Shaping a nanobody against a Streptococcus DUF1266 domain-containing protein

Target sequence: MKDIRSGEANIDDQAVYDDIVHNLIAHYQYTDVELGKIQTLKAWNYDRLVNLLRYAYVAKYISEQEMWTAIDQAIVGAKRHYHNWRQYFAAVLLGRSLGWGGDFESNRIVAMKLLNNPNSIYKQYPF

Starting nanobody sequence: DVQLQASGGGSVQAGGSLRLSCVASQNIYNIEIMGWYRQVPGSQRERVALILLGLIYYAGSVEGRFTISRDNAKNSIYLQMNNLKPEDSAVYYCRAYYGRDYWGQGTQVTVSS

In silico complex, binder last:
């Protein structure tokens, strides 16, 4: 996993990262200090897995029980790296700049899905 | 678009082994879901084995006997089938998800008593 904080990230990745930081501070009341406490961007990998599991259930690749079992395990794994959902969601958005060789979704759409979605699956999991 | 081509089927006696191969038309590194399904005439296709990122699922009837694997260098997934039984006889299909659902052509497996 690339570590943008080391300063070795691709320039296109840095521009996306900076835009996400700007939007988090400007529109979601994050602070630079708060964001500086994030030590890993693995949240992106966890969120990608959670969303794929939901799709796989809807598309009938897996059962509902298989989906929830795997989501439960993913949430346990995520909680080892983060202290609250606010930190996790910021790390998801920041980790997108290190996605698989490209950005597939606008940061605006993803931020709305993570931060403003009343139907978020994460609401079933108190931190 | 992803094209999938399954092969490796054939006839074998009960207790024998076969290895199915599925070759993708593009690099499988980024393919999120891959798997093997099987169908006997008059029945629905059933999941045999599935890789979902790092998670692996097997049908209960094949667990311990079948192994799914991938080889990114050859753009292939495999199904190693050991200790075959007559009830394993079916047309086997590979399946992949990469933005949408893709199915390979089937390969016939026939297990005789």
């Amino acid at each position: 996993m690339k570590d943008i904080r080391s300063g070795e990230a691709n320039i296109d990745d840095q521009a996306v990262y900076d835009d996400i930081v700007h939007n988090l501070i400007a529109h979601y009341q994050y602070t630079d200090v708060e964001l500086g406490k994030i030590q890993t961007l693995k949240a992106w990998n966890y969120d990608r897995l959670v969303n794929l599991l939901r799709y796989a259930y809807v598309a009938k690749y897996i059962s509902e029980q298989e989906m929830w079992t795997a989501i439960d395990q993913a949430i346990v794994g995520a909680k080892r790296h983060y202290h609250n959902w606010r930190q996790y969601f910021a790390a998801v958005l920041l980790g997108r700049s290190l996605g698989w060789g490209g950005d597939f979704e606008s940061n605006r759409i993803v931020a709305m899905k993570l931060l403003n979605n009343p139907n978020s699956i994460y609401k079933q999991y108190p931190f | 678009d992803v094209q999938l081509q399954a092969s490796g089927g054939g006839s074998v006696q009960a207790g024998g082994s076969l290895r199915l191969s599925c070759v993708a038309s593009q690099n499988i590194y980024n393919i999120e879901i891959m798997g093997w399904y099987r169908q006997v005439p008059g029945s629905q296709r059933e999941r045999v084995a599935l890789i979902l990122l790092g998670l692996i699922y097997y049908a209960g009837s094949v667990e311990g006997r079948f192994t799914i694997s991938r080889d990114n260098a050859k753009n292939s997934i495999y199904l190693q089938m050991n200790n075959l039984k007559p009830e394993d006889s079916a047309v086997y299909y590979c399946r992949a998800y990469y933005g949408r659902d893709y199915w390979g052509q089937g390969t016939q497996v026939t297990v005789s008593s």

The site on this DUF1266 domain-containing protein is mostly helical. Target L49, L52 and L53 form a nonpolar patch, with Y55 and the loop residues Y61 and I62 nearby and the charged R48 and E66 also within reach. Residues are numbered sequentially along each chain, not by an antibody scheme.

Every structure and binding outcome here is a computer prediction, not a measurement. Each mutant is built on and compared with the parent sequence, meaning the best design so far.

Q: Say we engineer Y to F at position 57 into the binder's CDR2, where the tyrosine rests against target I62 and E66. Gain, loss, or no real change in predicted binding?

A: A predicted gain, and this mutant becomes the parent sequence. F57 keeps both neighbors, and binder L53 now reaches target R48. The ring probably does the useful work here, while the hydroxyl may be awkward to bury.

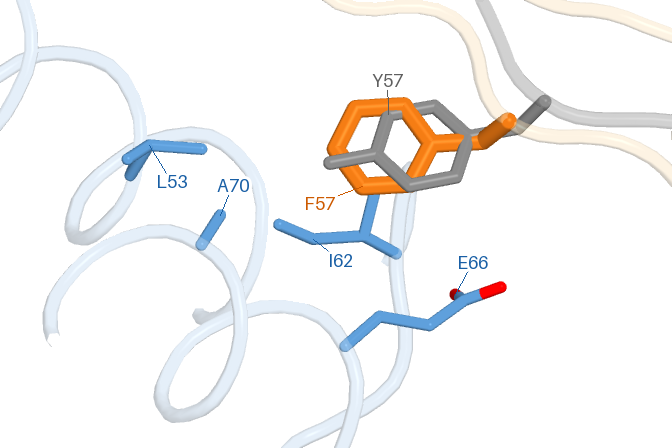
Y to F at position 57 with target L53, I62, E66 and A70; in close-ups the old side chain is gray, the new one orange and the target's residues blue. In every panel, a dashed line is a polar contact in that particular model; the description keeps to bonds found in a majority of the models.

Q: Binder Y97, in CDR3, lies against target Y55 and Y61. If Y to D at position 97 were made, would modelled binding suffer?

A: No, it is predicted to improve, and D97 joins the parent sequence. The aspartate stays against both tyrosines and hydrogen-bonds to them. Binder I33 gains contact with target Y55, while binder D101 loses its hydrogen bond to target Y61. A compact carboxylate seems well suited to accepting bonds from the tyrosine hydroxyls.

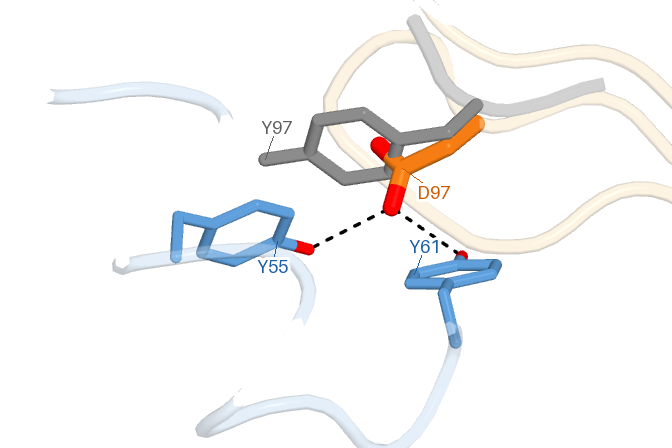
Y to D at position 97 with target Y55 and Y61.

Q: One mutant combines L to V at position 50, L to I at position 55, F to L at position 57 and R to K at position 95. Binder L50 and R95 touch target Y61, binder L55 touches target L49 and L53, and binder F57 meets target I62 and E66. Is this a gain-of-affinity combination?

A: No, predicted affinity falls sharply, so the parent sequence stays. The binder can no longer be placed reliably on the target. Each substitution is chemically mild, but together they may disturb too much of the fit, and none can be blamed individually.

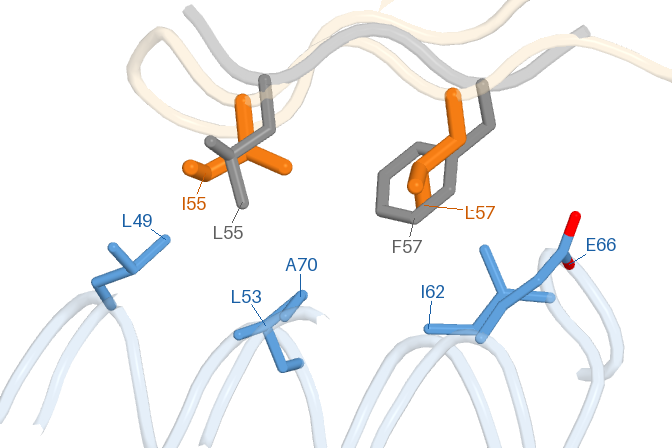
F to L at position 57 and L to I at position 55, with target L49, L53, I62, E66 and A70.

Q: Take L to Y at position 55, F to D at position 57, D to S at position 97 and D to N at position 101. Binder L55 meets target L49 and L53, and binder F57 meets target I62 and E66; binder D97 bonds to target Y55 and Y61, and binder D101 grazes the latter. What is the net effect on computed binding?

A: A large predicted loss, and the mutant is set aside. The binder adopts a different pose, with its Y55 against target K113 and its D57 against target I109. Its S97 only brushes target G101, and its N101 skims target A9 and D103. Altering nonpolar contacts and hydrogen bonds together plausibly leaves too little to hold the original site.

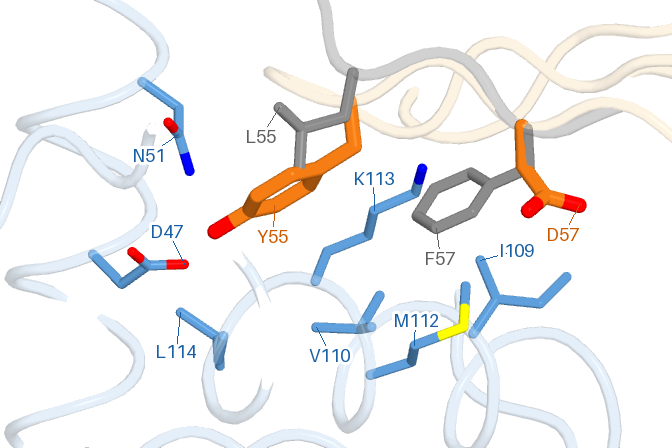
L to Y at position 55 and F to D at position 57, with the old binder laid onto the new pose near target I109 and K113.

Q: Binder E32, in CDR1, forms a salt bridge with target R48 and touches target L52. Binder L53 meets target L49 and L52, binder G54 has no lasting partner, and binder D97 bonds to target Y55 and Y61. Would E to D at position 32, L to E at position 53, G to F at position 54 and D to Y at position 97 together help or hurt the predicted interaction?

A: Hurt, in the model, so none is kept. Binder D32 retains only target L52, while binder E53 takes over the salt bridge and, like binder F54, touches target L49. Binder Y97 meets both tyrosines but bonds only to target Y55, and binder D101 bonds to target Y61 again. Undoing the earlier gain at 97 may contribute, though this mutant cannot isolate it.

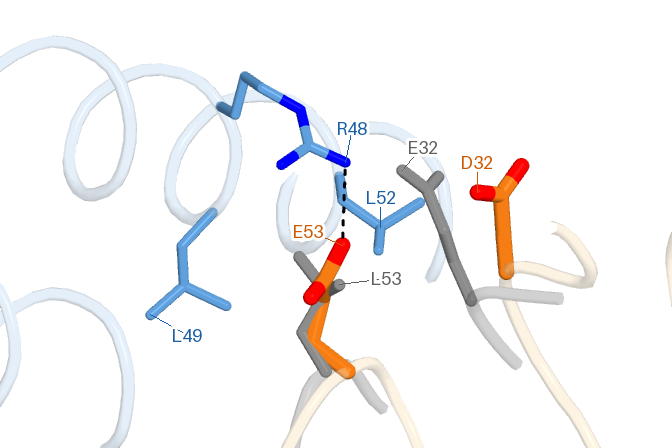
L to E at position 53 and E to D at position 32, with target R48, L49 and L52.

Q: Say we introduce L to I at position 52, where the binder's CDR2 leucine touches target L52 and L53. Is the prediction a gain, a loss, or no real change?

A: No real change in predicted binding, and the parent sequence stands. Binder I52 keeps target L52 but loses target L53. Either nonpolar shape appears adequate here.

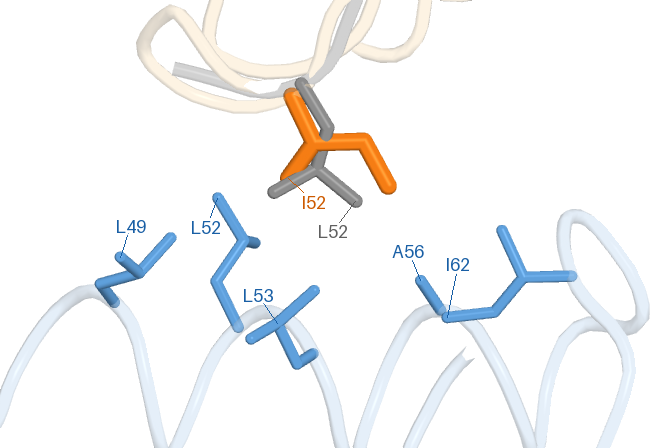
L to I at position 52 with target L49, L52, L53, A56 and I62.

Q: Binder G54, in CDR2, makes no consistent contact with the target. If G to F at position 54 were made alone, would predicted binding suffer?

A: Yes, modelled binding suffers badly, and the mutant is dropped. No dependable pose emerges, so contacts cannot explain the loss. Replacing flexible glycine with a large ring may be hard to accommodate among these particular neighbors.

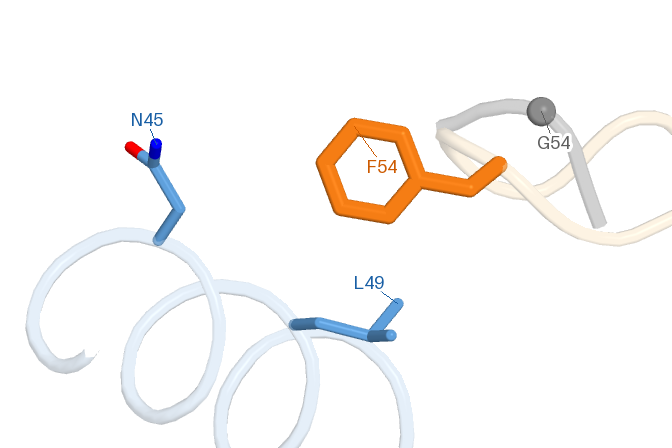
G to F at position 54, laid onto the earlier design's pose beside target N45 and L49.

Q: Binder L55, in CDR2, leans on target L49 and L53. Is L to V at position 55 expected to raise affinity?

A: No, predicted affinity is about the same, and the parent sequence remains. Binder V55 touches just target L49, while binder F57 picks up target L53, perhaps compensating for the shorter side chain.

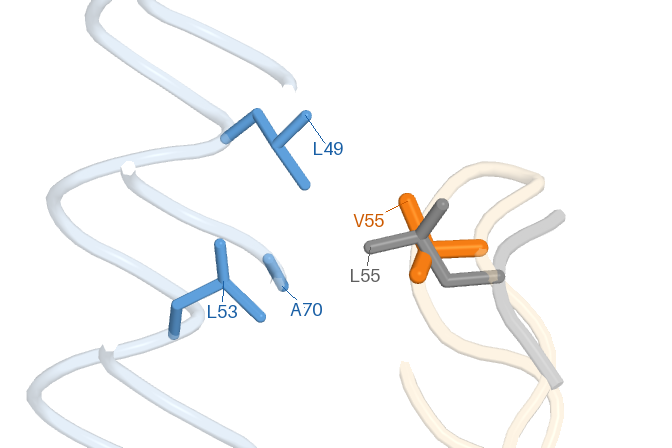
L to V at position 55 with target L49, L53 and A70.

Q: Binder F57 sits against target I62 and E66. What is the net effect on modelled binding of F to V at position 57?

A: A net predicted loss, so phenylalanine stays. V57 only skims target E66, and binder L52 loses its contacts with target L52 and L53. Valine is probably too short to fill the space, and the loosening seems to spread along CDR2.

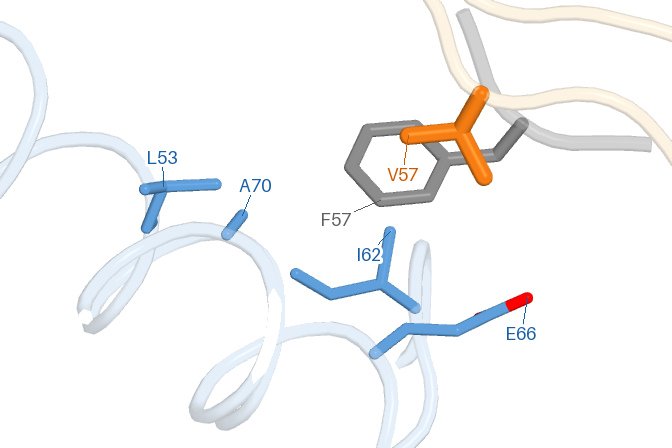
F to V at position 57 with target L53, I62, E66 and A70.

Q: Binder L53, in CDR2, lies against target L49 and L52. Would L to D at position 53 help or hurt computed binding?

A: Neither, really, by the prediction, and leucine is retained. D53 makes only glancing contact with those target leucines. That this costs so little suggests a forgiving position, perhaps at the rim where a charge can stay in water.

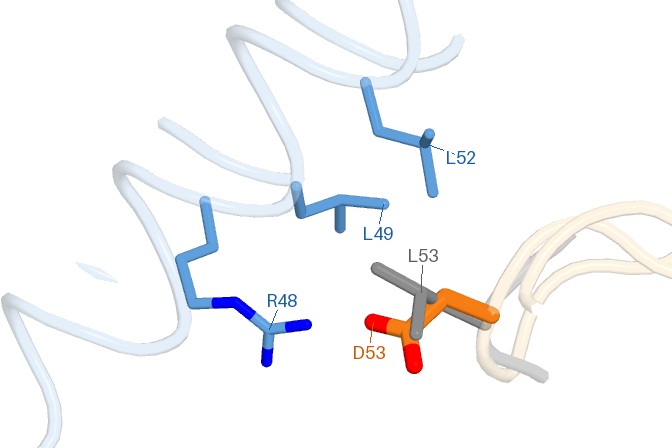
L to D at position 53 with target R48, L49 and L52.

Q: Say we put Y to N at position 58 into the binder, whose tyrosine at the end of CDR2 just brushes target E66. Gain, loss, or no real change in expected binding?

A: No real change is predicted, and the substitution is not adopted. N58 has no persistent target partner, so the tyrosine's faint contact probably adds little.

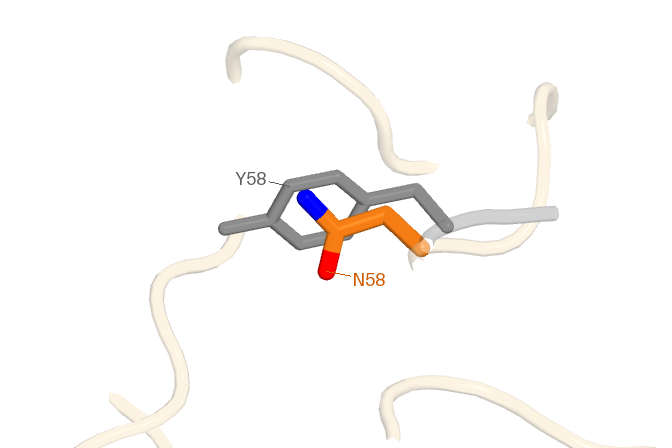
Y to N at position 58, with no target residue close enough to draw.

Q: Binder R95, in CDR3, rests against target Y61. If R to L at position 95 were made, would modelled binding suffer?

A: No, it is predicted to hold steady, and the parent sequence is unchanged. L95 also meets target Y61, suggesting that nonpolar contact with the ring matters more here than positive charge.

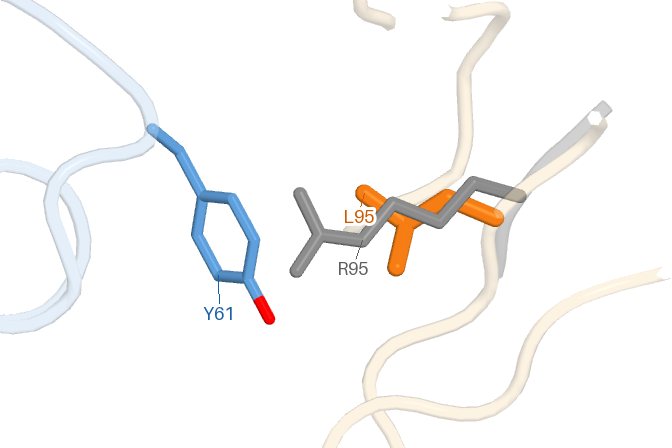
R to L at position 95 with target Y61.

Q: Consider E to D at position 32, L to I at position 52, G to F at position 54 and L to V at position 55. Binder E32 pairs with target R48 and touches target L52, binder L52 meets target L52 and L53, binder G54 has no regular partner, and binder L55 meets target L49 and L53. Is this a gain-of-affinity combination?

A: Yes, predicted affinity improves, and all these substitutions enter the parent sequence. Binder D32 preserves the glutamate's contacts, binder I52 adds target I62, and binder F54 settles against target N45, Y46 and L49. Binder V55 keeps target L49 while binder F57 picks up target L53, and binder I33 lets go of target L52.

Alone, the substitution at 54 is strongly unfavorable in the model and those at 52 and 55 are neutral. The reshaped neighbors may let the ring reach new surface, but the credit belongs to the combination.

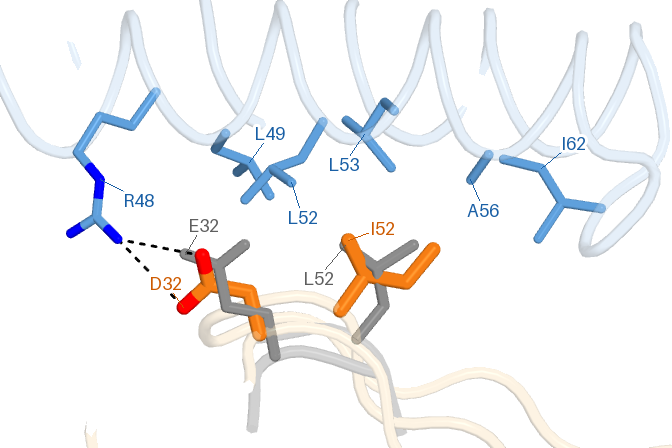
L to I at position 52 and E to D at position 32, with target R48, L49, L52, L53 and I62.

Q: Binder M34, in CDR1, has no lasting contact with the target. What is the net predicted effect of M to W at position 34?

A: No net effect on computed binding, so methionine stays. W34 does not engage the target either, which probably explains why its bulk adds nothing.

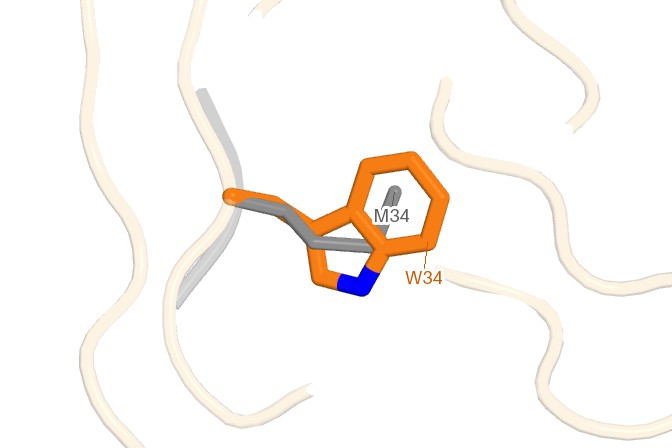
M to W at position 34, with no target residue near enough to show.

Q: Binder G99, in CDR3, has no regular target partner. Would G to R at position 99 help or hurt the modelled interaction?

A: Neither, according to the prediction, and glycine is kept. R99 finds no stable partner, so its charge presumably contributes little.

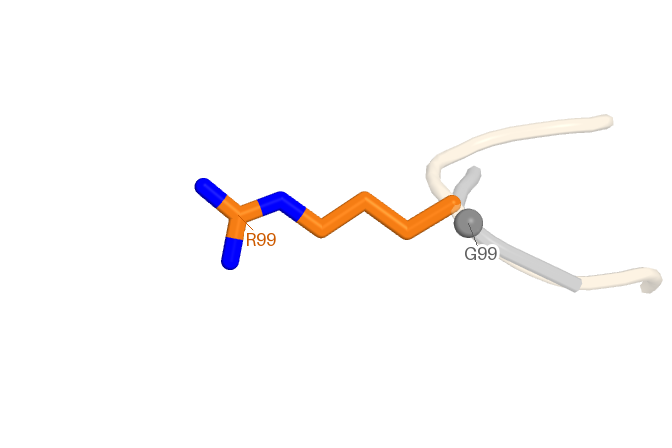
G to R at position 99, with no target residue within drawing range.

Q: Say we engineer F to D at position 57, where the binder's ring now contacts target L53, I62, E66 and A70. Gain, loss, or no real change in predicted binding?

A: A large predicted loss, and the parent sequence stands. The model finds no trustworthy placement for the binder. Aspartate likely forfeits the ring's nonpolar contacts while putting a negative charge beside target E66.

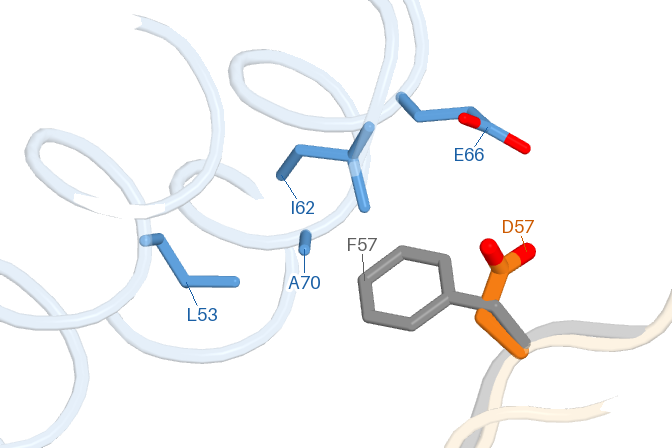
F to D at position 57, laid onto the earlier design's pose with target L53, I62, E66 and A70.

Q: Binder Y29, in CDR1, makes no sustained target contact. If Y to R at position 29 were made, would computed binding suffer?

A: No, it is expected to hold steady, and tyrosine remains. R29 likewise has no lasting partner, consistent with a position outside the working interface.

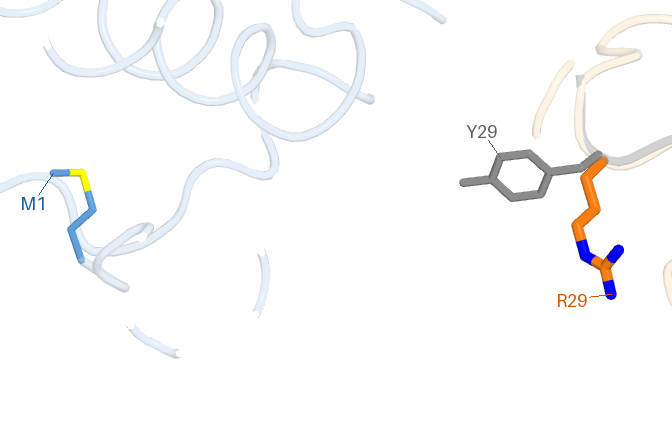
Y to R at position 29 with target M1.

The best design overall carries E to D at position 32, L to I at position 52, G to F at position 54, L to V at position 55, Y to F at position 57 and Y to D at position 97. It is predicted to bind far better than the starting nanobody, with a confidently modelled interface.

Final sequence: DVQLQASGGGSVQAGGSLRLSCVASQNIYNIDIMGWYRQVPGSQRERVALIILFVIFYAGSVEGRFTISRDNAKNSIYLQMNNLKPEDSAVYYCRADYGRDYWGQGTQVTVSS

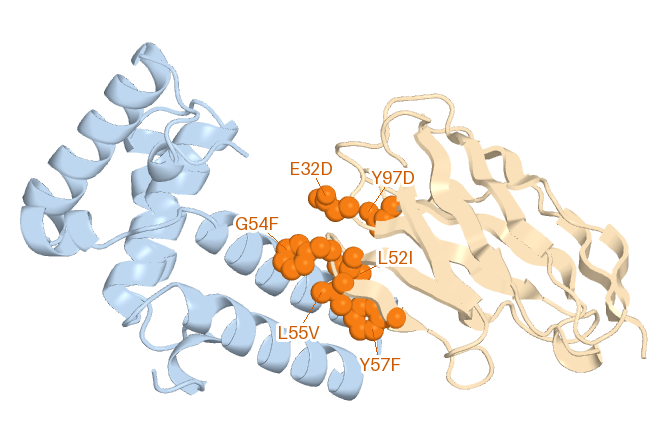
The whole final complex, with the target pale blue, the binder pale orange and the side chains that differ from the start as orange spheres.

The predictions favor a nonpolar CDR2 backed by well-placed polar contacts. Binder position 57 prefers phenylalanine against target L53, I62, E66 and A70; tyrosine and valine do worse, and aspartate far worse. Binder I52, F54 and V55 cover the target's leucine patch and its surroundings, but F54 is favored only in combination with I52, V55 and D32. Position 97 prefers aspartate to tyrosine, hydrogen-bonding to target Y55 and Y61.

Binder I33, L50 and R95 also surround target Y61, with leucine serving equally at 95. Binder D32 pairs with target R48, and binder framework residue R47 pairs with target E66 and bonds to the backbone of target Y61, though neither is tested alone. Lone substitutions at binder positions 29, 34, 53, 58 and 99 make little predicted difference. The models argue against shrinking position 57 or making it acidic, and against adding the ring at 54 by itself.